A cysteine on a β-strand lies at the heart of the binding site on this target, a Tir chaperone (CesT) family protein from Succinivibrio. All structures and binding effects described here are computed rather than measured, and they may be mistaken.

Target: MFNTENNFVTLIDTLGSRLKVSIMMSPQNTCCLVFDRDPVNFEIKNNILYIYAPIYSSENCEKKVLLEMLEENHLGDVFTSISPSTKDLCLNMLVTYECEYELFEKQLSVFVSKLRELKEKVKGNYLDQDNNSSTQSVKDMIVTALPV

Starting minibinder, 70 residues: MGMPVIAALRDKKTGEYRIIEGFIEHQNEKVLIVLVKSEDLPDDIEVDVDVVTVEPAPNGFRKMRIRLED

Predicted structure:
């Protein structure tokens, strides 16, 4: 009964306000935000906000790495998949209409952190096993992107 | 026109992030190609030419190639 599309647009608009830009959605309800060198794609479909980003060519991944990613998918809020059109290994996250902005921004920061970790892992550059928060947060980009 | 994109690119000279708005022409794990209106691309930004290159495109656009990995 509820039109959840407006809730997702509100999340995107709020993020845009924090960045001091107007984020435009395509007619297909898509947009992309690039966090430094990490493009992150947004798509609203089926009452879900899909967030996804390419990691690496799946054809160049060792089978061991792919199996580890399948294992991590079991309990994680973010998960990996292989795009059938590009054959890229992608990181994905689903946002439901109940998500409030503060949680959305935090989850997006976690997503970007995991994306960077996985990009290093597939290249053989394994990061610290601790939950190291050395990654750049969305808040840091918001604060530094525009003069105030 | 392709998917709208907003990129926060680090200006090599100042260390500040500059906001670039455009449309995705092509994307994979190695490269992002963005069409940007010429008036929206700052002339004073110094980007790393090994990471970002800019070339002309039709209709008042410029094409930015952003290398996503080294």
């Amino acid at each position: 009964m509820f039109n959840t599309e407006n809730n997702f647009v509100t999340l995107i608009d709020t993020l845009g306000s924090r960045l001091k830009v107007s984020i435009m959605m395509s007619p297909q309800n898509t947009c992309c935000l690039v966090f430094d060198r990490d493009p992150v794609n947004f798509e609203i479909k089926n009452n879900i906000l899909y967030i996804y980003a390419p990691i690496y060519s799946s054809e160049n991944c060792e089978k061991k790495v792919l199996l580890e990613m399948l294992e991590e998918n079991h309990l994680g809020d973010v998960f990996t998949s292989i795009s059938p059109s590009t054959k890229d290994l992608c990181l994905n996250m689903l946002v439901t209409y109940e998500c409030e902005y503060e949680l959305f921004e935090k989850q997006l920061s976690v997503f970007v952190s995991k994306l960077r970790e996985l990009k290093e892992k597939v290249k053989g550059n394994y990061l610290d096993q601790d939950n190291n928060s050395s990654t750049q947060s969305v808040k840091d980009m918001i604060v530094t992107a525009l003069p105030v | 026109m392709g998917m709208p994109v907003i990129a926060a690119l680090r200006d090599k000279k100042t260390g500040e992030y500059r906001i670039i708005e455009g449309f995705i022409e092509h994307q994979n794990e190695k490269v992002l190609i963005v069409l940007v209106k010429s008036e929206d691309l700052p002339d004073d930004i110094e980007v790393d030419v090994d990471v970002v290159t800019v070339e002309p495109a039709p209709n008042g656009f410029r094409k930015m190639r952003i290398r996503l990995e080294d």

The binder's first strand pairs with the target strand through backbone hydrogen bonds to that cysteine, Cys32, and to Val34 and Asp36. Binder Gln27 and Leu68 rest against target Pro39, binder Glu29 lies beside target Asp88, and binder Asp70 forms a salt bridge with target Arg37. Each step mutates the best binder so far, called the parent sequence, and is judged against it.

## Step 1: Leu68Gln

With Leu68Gln, predicted binding goes down sharply. Both side chains reach target Pro39 from a binder loop, but a polar amide is probably a poorer partner than leucine for the nonpolar proline ring. Binder Glu29 also loses contact with target Asp88. The parent sequence is kept.

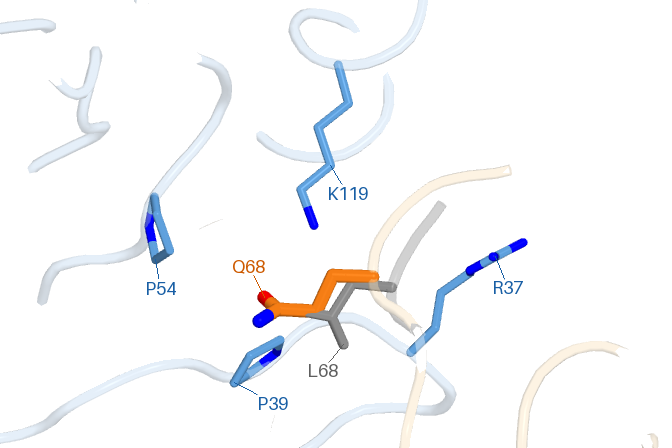
Leu68Gln, with the old side chain gray, the new one orange, and target Arg37, Pro39, Pro54 and Lys119 blue. Dashes in these pictures mark polar contacts in a single prediction; a bond that most other predictions lack is treated as absent in the text.

## Step 2: Leu32Glu

In the case of Leu32Glu, modelled binding suffers badly. Binder Leu32, on the third strand, only grazes target Val34 and Pro39, yet the variant cannot be placed reliably on the target. A charge in these nonpolar surroundings may disturb the binder's fold or its interface. Leucine stays.

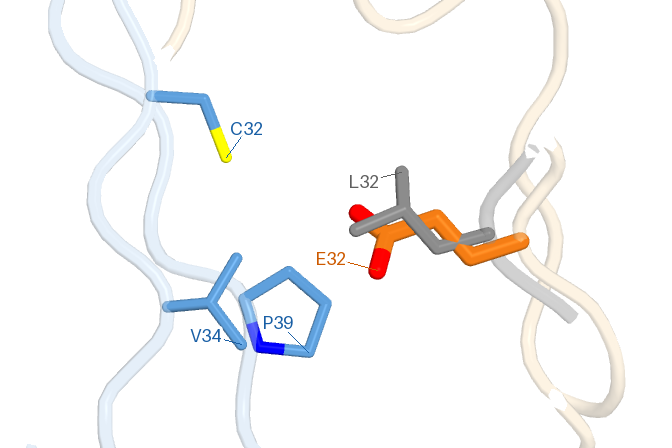
Leu32Glu, overlaid on the parent's pose, with target Cys32, Val34 and Pro39.

## Step 3: Gly2Leu + Pro4Phe + Gln27Glu

The expected effect of Gly2Leu + Pro4Phe + Gln27Glu on affinity is strongly detrimental. In the parent sequence, Gly2 has no stable contact, Pro4 fits against target Met24, Met25 and Ser26, and Gln27 hydrogen-bonds to target Asn41. The variant has no dependable binding mode and is discarded. Losing proline's rigidity or adding a charge could each be responsible.

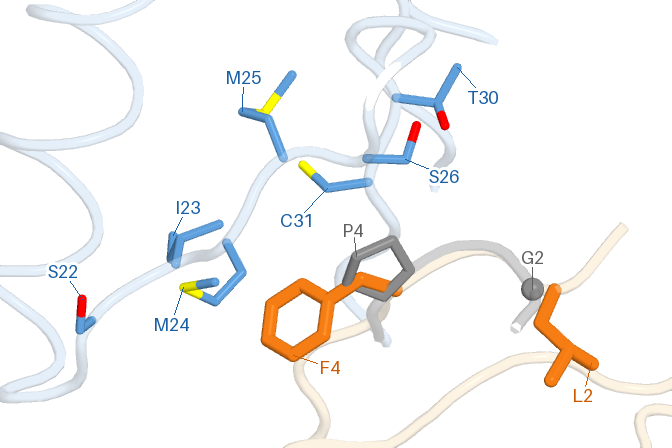
Pro4Phe and Gly2Leu, overlaid on the parent's pose, with target Ser22 through Ser26, Thr30 and Cys31.

## Step 4: Ala7Ile + Gln27Phe + Arg67Gln

The Ala7Ile + Gln27Phe + Arg67Gln variant has a lower computed affinity than the parent sequence. Binder Ile7 still touches target Val34, and binder Gln67 keeps the backbone hydrogen bond to target Arg37. The new phenylalanine meets target Pro39 but cannot hydrogen-bond to Asn41, one plausible cost. Binder Tyr17 gains a hydrogen bond to target Asp36, while binder Glu29 loses its packing contacts. None of these mutations is retained.

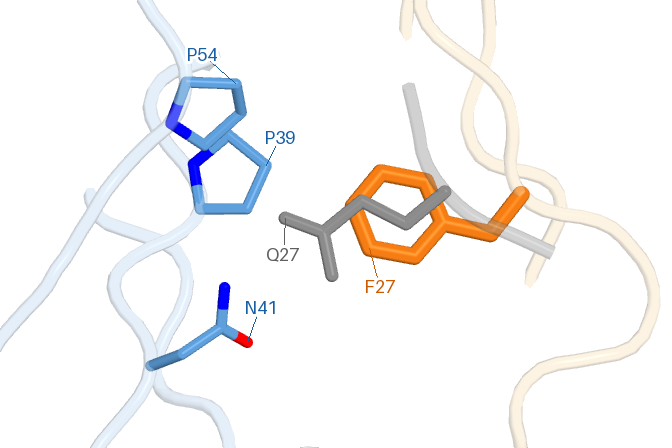
Gln27Phe with target Pro39, Asn41 and Pro54.

## Step 5: Met3Ile + Tyr17Thr + Gln27Ser

With Met3Ile + Tyr17Thr + Gln27Ser, predicted binding falls steeply. The parent's Met3 lies across target Thr30, Cys31 and Cys32, whereas its Tyr17 only brushes the target. Branched isoleucine may fit less well than flexible methionine, and serine may be too short to reach target Asn41, but the variant's placement is too uncertain to tell. The parent sequence stands.

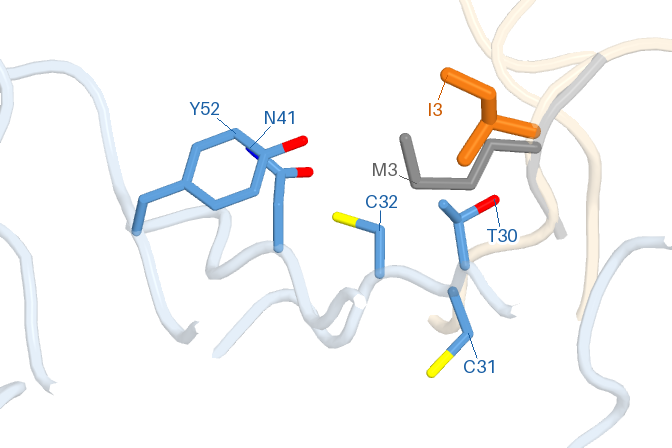
Met3Ile, overlaid on the parent's pose, with target Thr30, Cys31, Cys32, Asn41 and Tyr52.

## Step 6: Met3Asn + Ala7Ile + Tyr17Val

Under Met3Asn + Ala7Ile + Tyr17Val, modelled binding suffers severely. No convincing complex forms, and the set is dropped. As in step 5, methionine's nonpolar contact with the target strand may be missed, although both steps also replace binder Tyr17, and this one adds bulk beside target Val34.

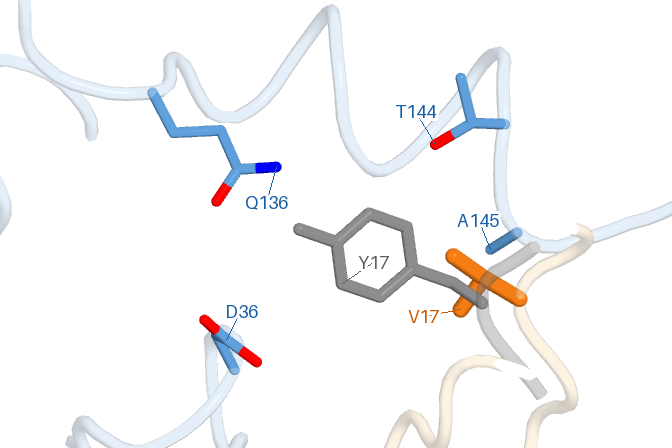
Tyr17Val, overlaid on the parent's pose, with target Asp36, Gln136, Thr144 and Ala145.

## Step 7: Ile6Val + Gln27Met + Glu29Ala

The expected effect of Ile6Val + Gln27Met + Glu29Ala on affinity is strongly beneficial. Alanine removes a negative charge beside target Asp88, keeps contact with target Tyr56, and forms a backbone hydrogen bond to that aspartate. Binder Asn28 now touches target Thr86. Meanwhile, valine gives up target Ile23, and methionine loses the bond to target Asn41. Relief of charge repulsion is the likeliest explanation, though this step does not isolate it. The variant becomes the parent sequence.

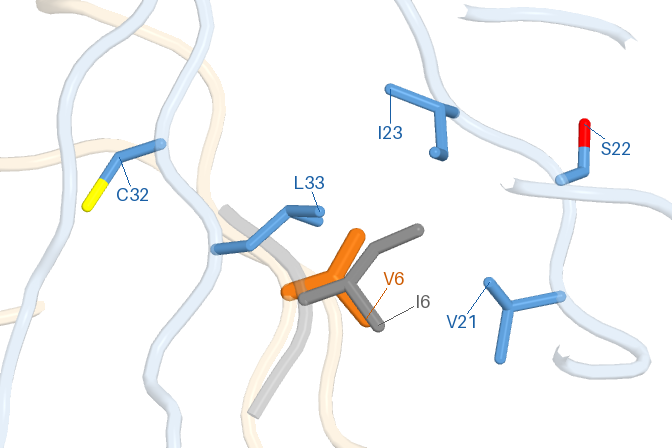
Ile6Val with target Val21, Ser22, Ile23, Cys32 and Leu33.

## Step 8: Arg10Lys + Ile19Arg + Ile66Val

The Arg10Lys + Ile19Arg + Ile66Val variant has a far lower computed affinity than the parent sequence. Binder Ile19 touches target Val21, a nonpolar neighbor that probably suits arginine poorly. Binder Arg10 and Ile66 make no lasting target contact but could matter to the fold. The variant finds no reliable position and is set aside.

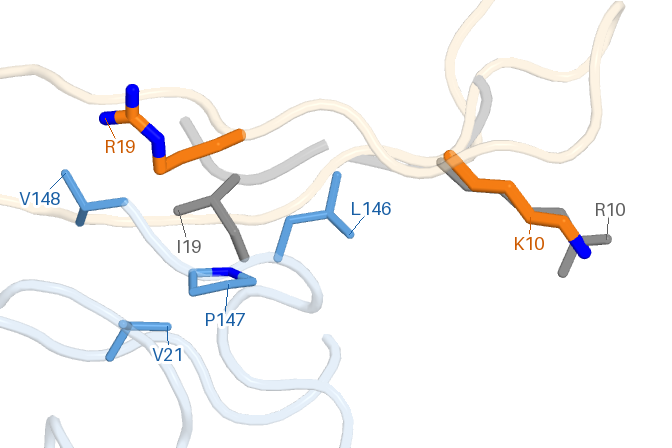
Ile19Arg and Arg10Lys with target Val21, Leu146, Pro147 and Val148.

## Step 9: Ile19Val

With Ile19Val, predicted binding stays about where it was. Valine still reaches target Val21 from the binder's second strand, which suggests that the extra carbon of isoleucine adds little. The parent sequence keeps Ile19.

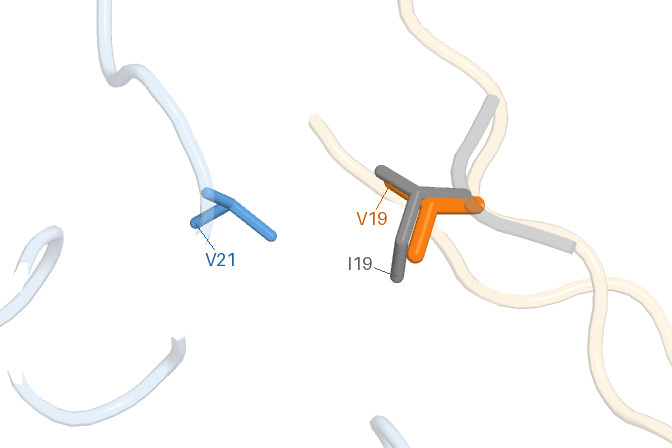
Ile19Val with target Val21.

## Step 10: Leu9Phe + Ile24Thr + Leu68Glu

In the case of Leu9Phe + Ile24Thr + Leu68Glu, modelled binding suffers greatly. Binder position 24 loses target Cys32, and position 68 loses target Pro39, while position 9 has no steady contact before or after. The binder shifts, separating its Met3, Met27 and Asn28 from target Asn41, Pro39 and Thr86, respectively. Polar groups at formerly nonpolar contacts are a likely cause, though the phenylalanine could also strain the fold. The set is rejected.

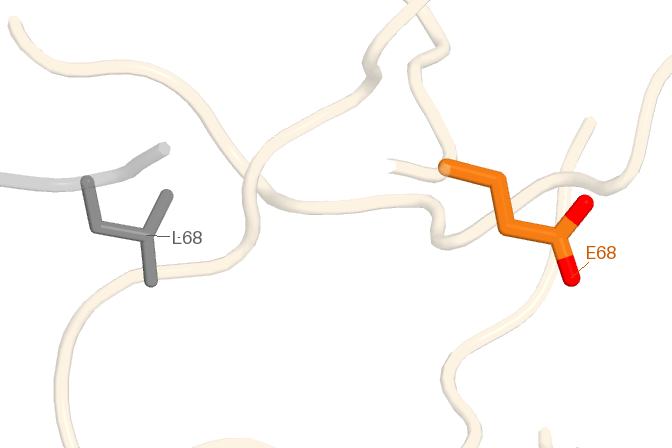
Leu68Glu, with the parent overlaid on the new pose and no target residue near enough to draw.

## Step 11: Leu9Ala + Leu32Ala + Val51Leu

The expected effect of Leu9Ala + Leu32Ala + Val51Leu is highly detrimental to affinity. Neither original leucine has much contact with the target, so trimming them may weaken the binder's own packing. Binder Val51 touches target Arg37, where a larger side chain might crowd. Without a trustworthy model of the complex, the cause remains open. The parent sequence is unchanged.

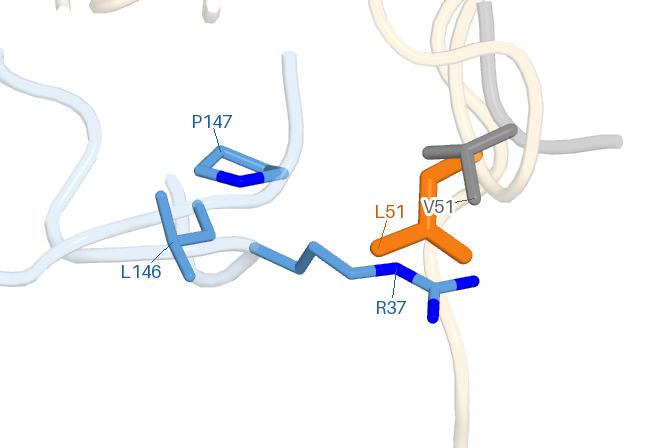
Val51Leu, overlaid on the parent's pose, with target Arg37, Leu146 and Pro147.

## Step 12: Met27Gln

The Met27Gln variant has a higher computed affinity than the parent sequence. Glutamine keeps the contact with target Pro39, adds Pro54 and restores the hydrogen bond to Asn41. Elsewhere, binder Ala8 regains backbone bonds to target Val34 and Asp36, binder Pro4 meets target Met25, and binder Met3 leaves target Asn41. The amide appears to supply a polar interaction that methionine, despite its similar length, cannot. Gln27 is carried forward.

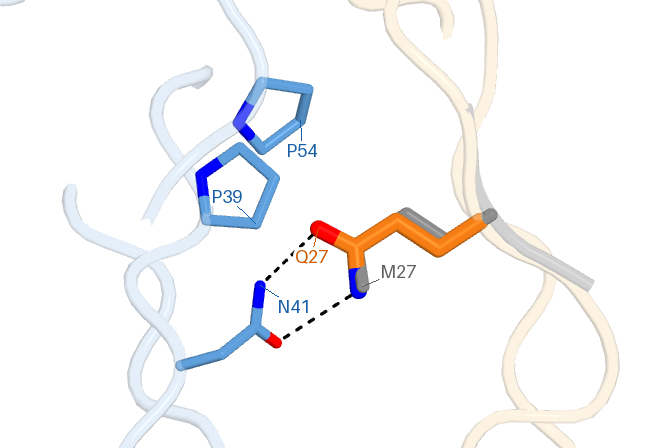
Met27Gln with target Pro39, Asn41 and Pro54.

## Step 13: Val6Ile + Ala8Phe + Asp40Asn

With Val6Ile + Ala8Phe + Asp40Asn, predicted binding goes up. Binder Phe8 preserves the strand pairing and sets its ring against target Leu19, Val21 and Phe35, a hydrophobic patch beyond alanine's reach. Binder Ile6 recovers target Ile23, binder Phe23 gains target Met24, and position 40 remains off the interface. Greater nonpolar burial probably explains the gain, and all three mutations enter the parent sequence.

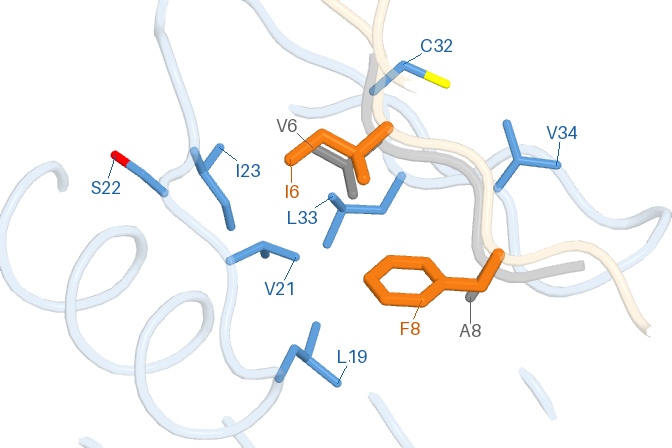
Val6Ile and Ala8Phe with target Leu19, Val21, Ser22, Ile23, Cys32, Leu33 and Val34.

## Step 14: Phe8Asn

Under Phe8Asn, modelled binding suffers. Asparagine touches target Leu146 but loses both the hydrophobic patch and the backbone bonds to target Val34 and Asp36. This single mutation suggests that the ring both buries nonpolar surface and steadies the paired strand. Phe8 stays.

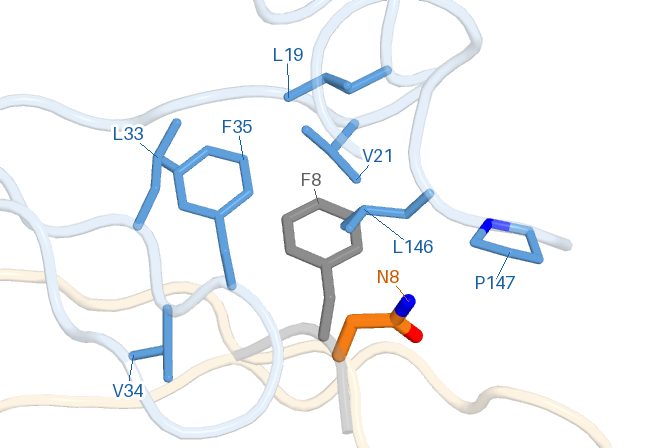
Phe8Asn with target Leu19, Val21, Leu33, Val34, Phe35, Leu146 and Pro147.

## Step 15: Phe8Gln + Ala29Leu + Arg67Phe

The expected effect of Phe8Gln + Ala29Leu + Arg67Phe on affinity is severely detrimental. Binder Gln8 merely skims the target strand. Binder Leu29 adds contact with target Pro54 and Ser57 but forfeits the backbone bond to Asp88. Nearby, binder Gln27 loses target Asn41 and Pro54, and binder Asn28 loses target Thr86. Binder Phe67 retains the backbone bond to target Arg37. A displaced loop may compound the loss of the ring at position 8, and the variant is discarded.

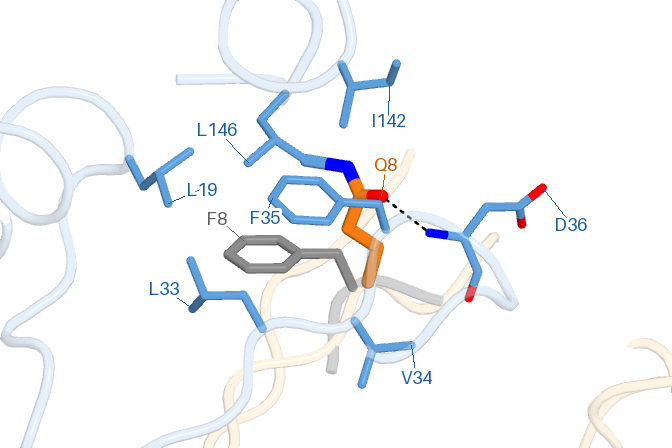
Phe8Gln with target Leu19, Leu33 through Asp36, Ile142 and Leu146.

## Step 16: Ile6Val

The Ile6Val variant has about the same computed affinity as the parent sequence. Valine loses target Ile23 but keeps Val21, Leu33 and the strand pairing. The Ile23 contact therefore seems dispensable, and binder position 6 probably contributes little to the gains in steps 7 and 13. Ile6 is retained.

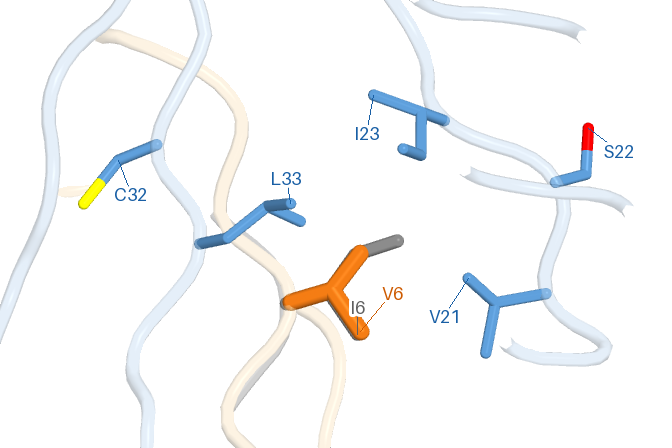
Ile6Val with target Val21, Ser22, Ile23, Cys32 and Leu33.

## What the target asks of a binder

The best design overall comes from step 13: MGMPVIAFLRDKKTGEYRIIEGFIEHQNAKVLIVLVKSENLPDDIEVDVDVVTVEPAPNGFRKMRIRLED

It differs from the start by Ala8Phe + Glu29Ala + Asp40Asn and is predicted to bind far better, with a confidently modelled interface.

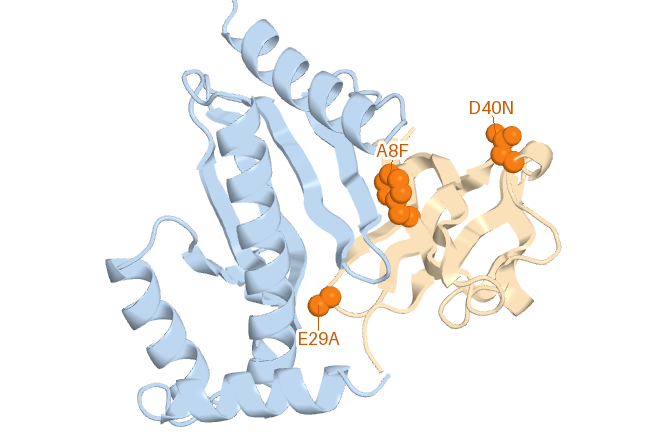
The final complex, with the target pale blue, the binder pale orange, and side chains that differ from the start as orange spheres.

The predictions favor a binder strand that pairs with target Cys32, Val34 and Asp36 and covers the neighboring hydrophobic surface. On the binder, this means phenylalanine at position 8 and either isoleucine or valine at positions 6 and 19. They also favor glutamine at 27 to hydrogen-bond with target Asn41, leucine at 68 against target Pro39 and, by inference from combined mutations, a small uncharged residue at 29 beside target Asp88.

Binder Met3, Pro4 and Ile24 seem worth keeping, although none is tested alone. The changes to avoid, according to the predictions, are polar side chains at binder positions 8 and 68, an acid in place of Leu32 and, less certainly, a charge at 19 or an acidic or bulky residue at 29.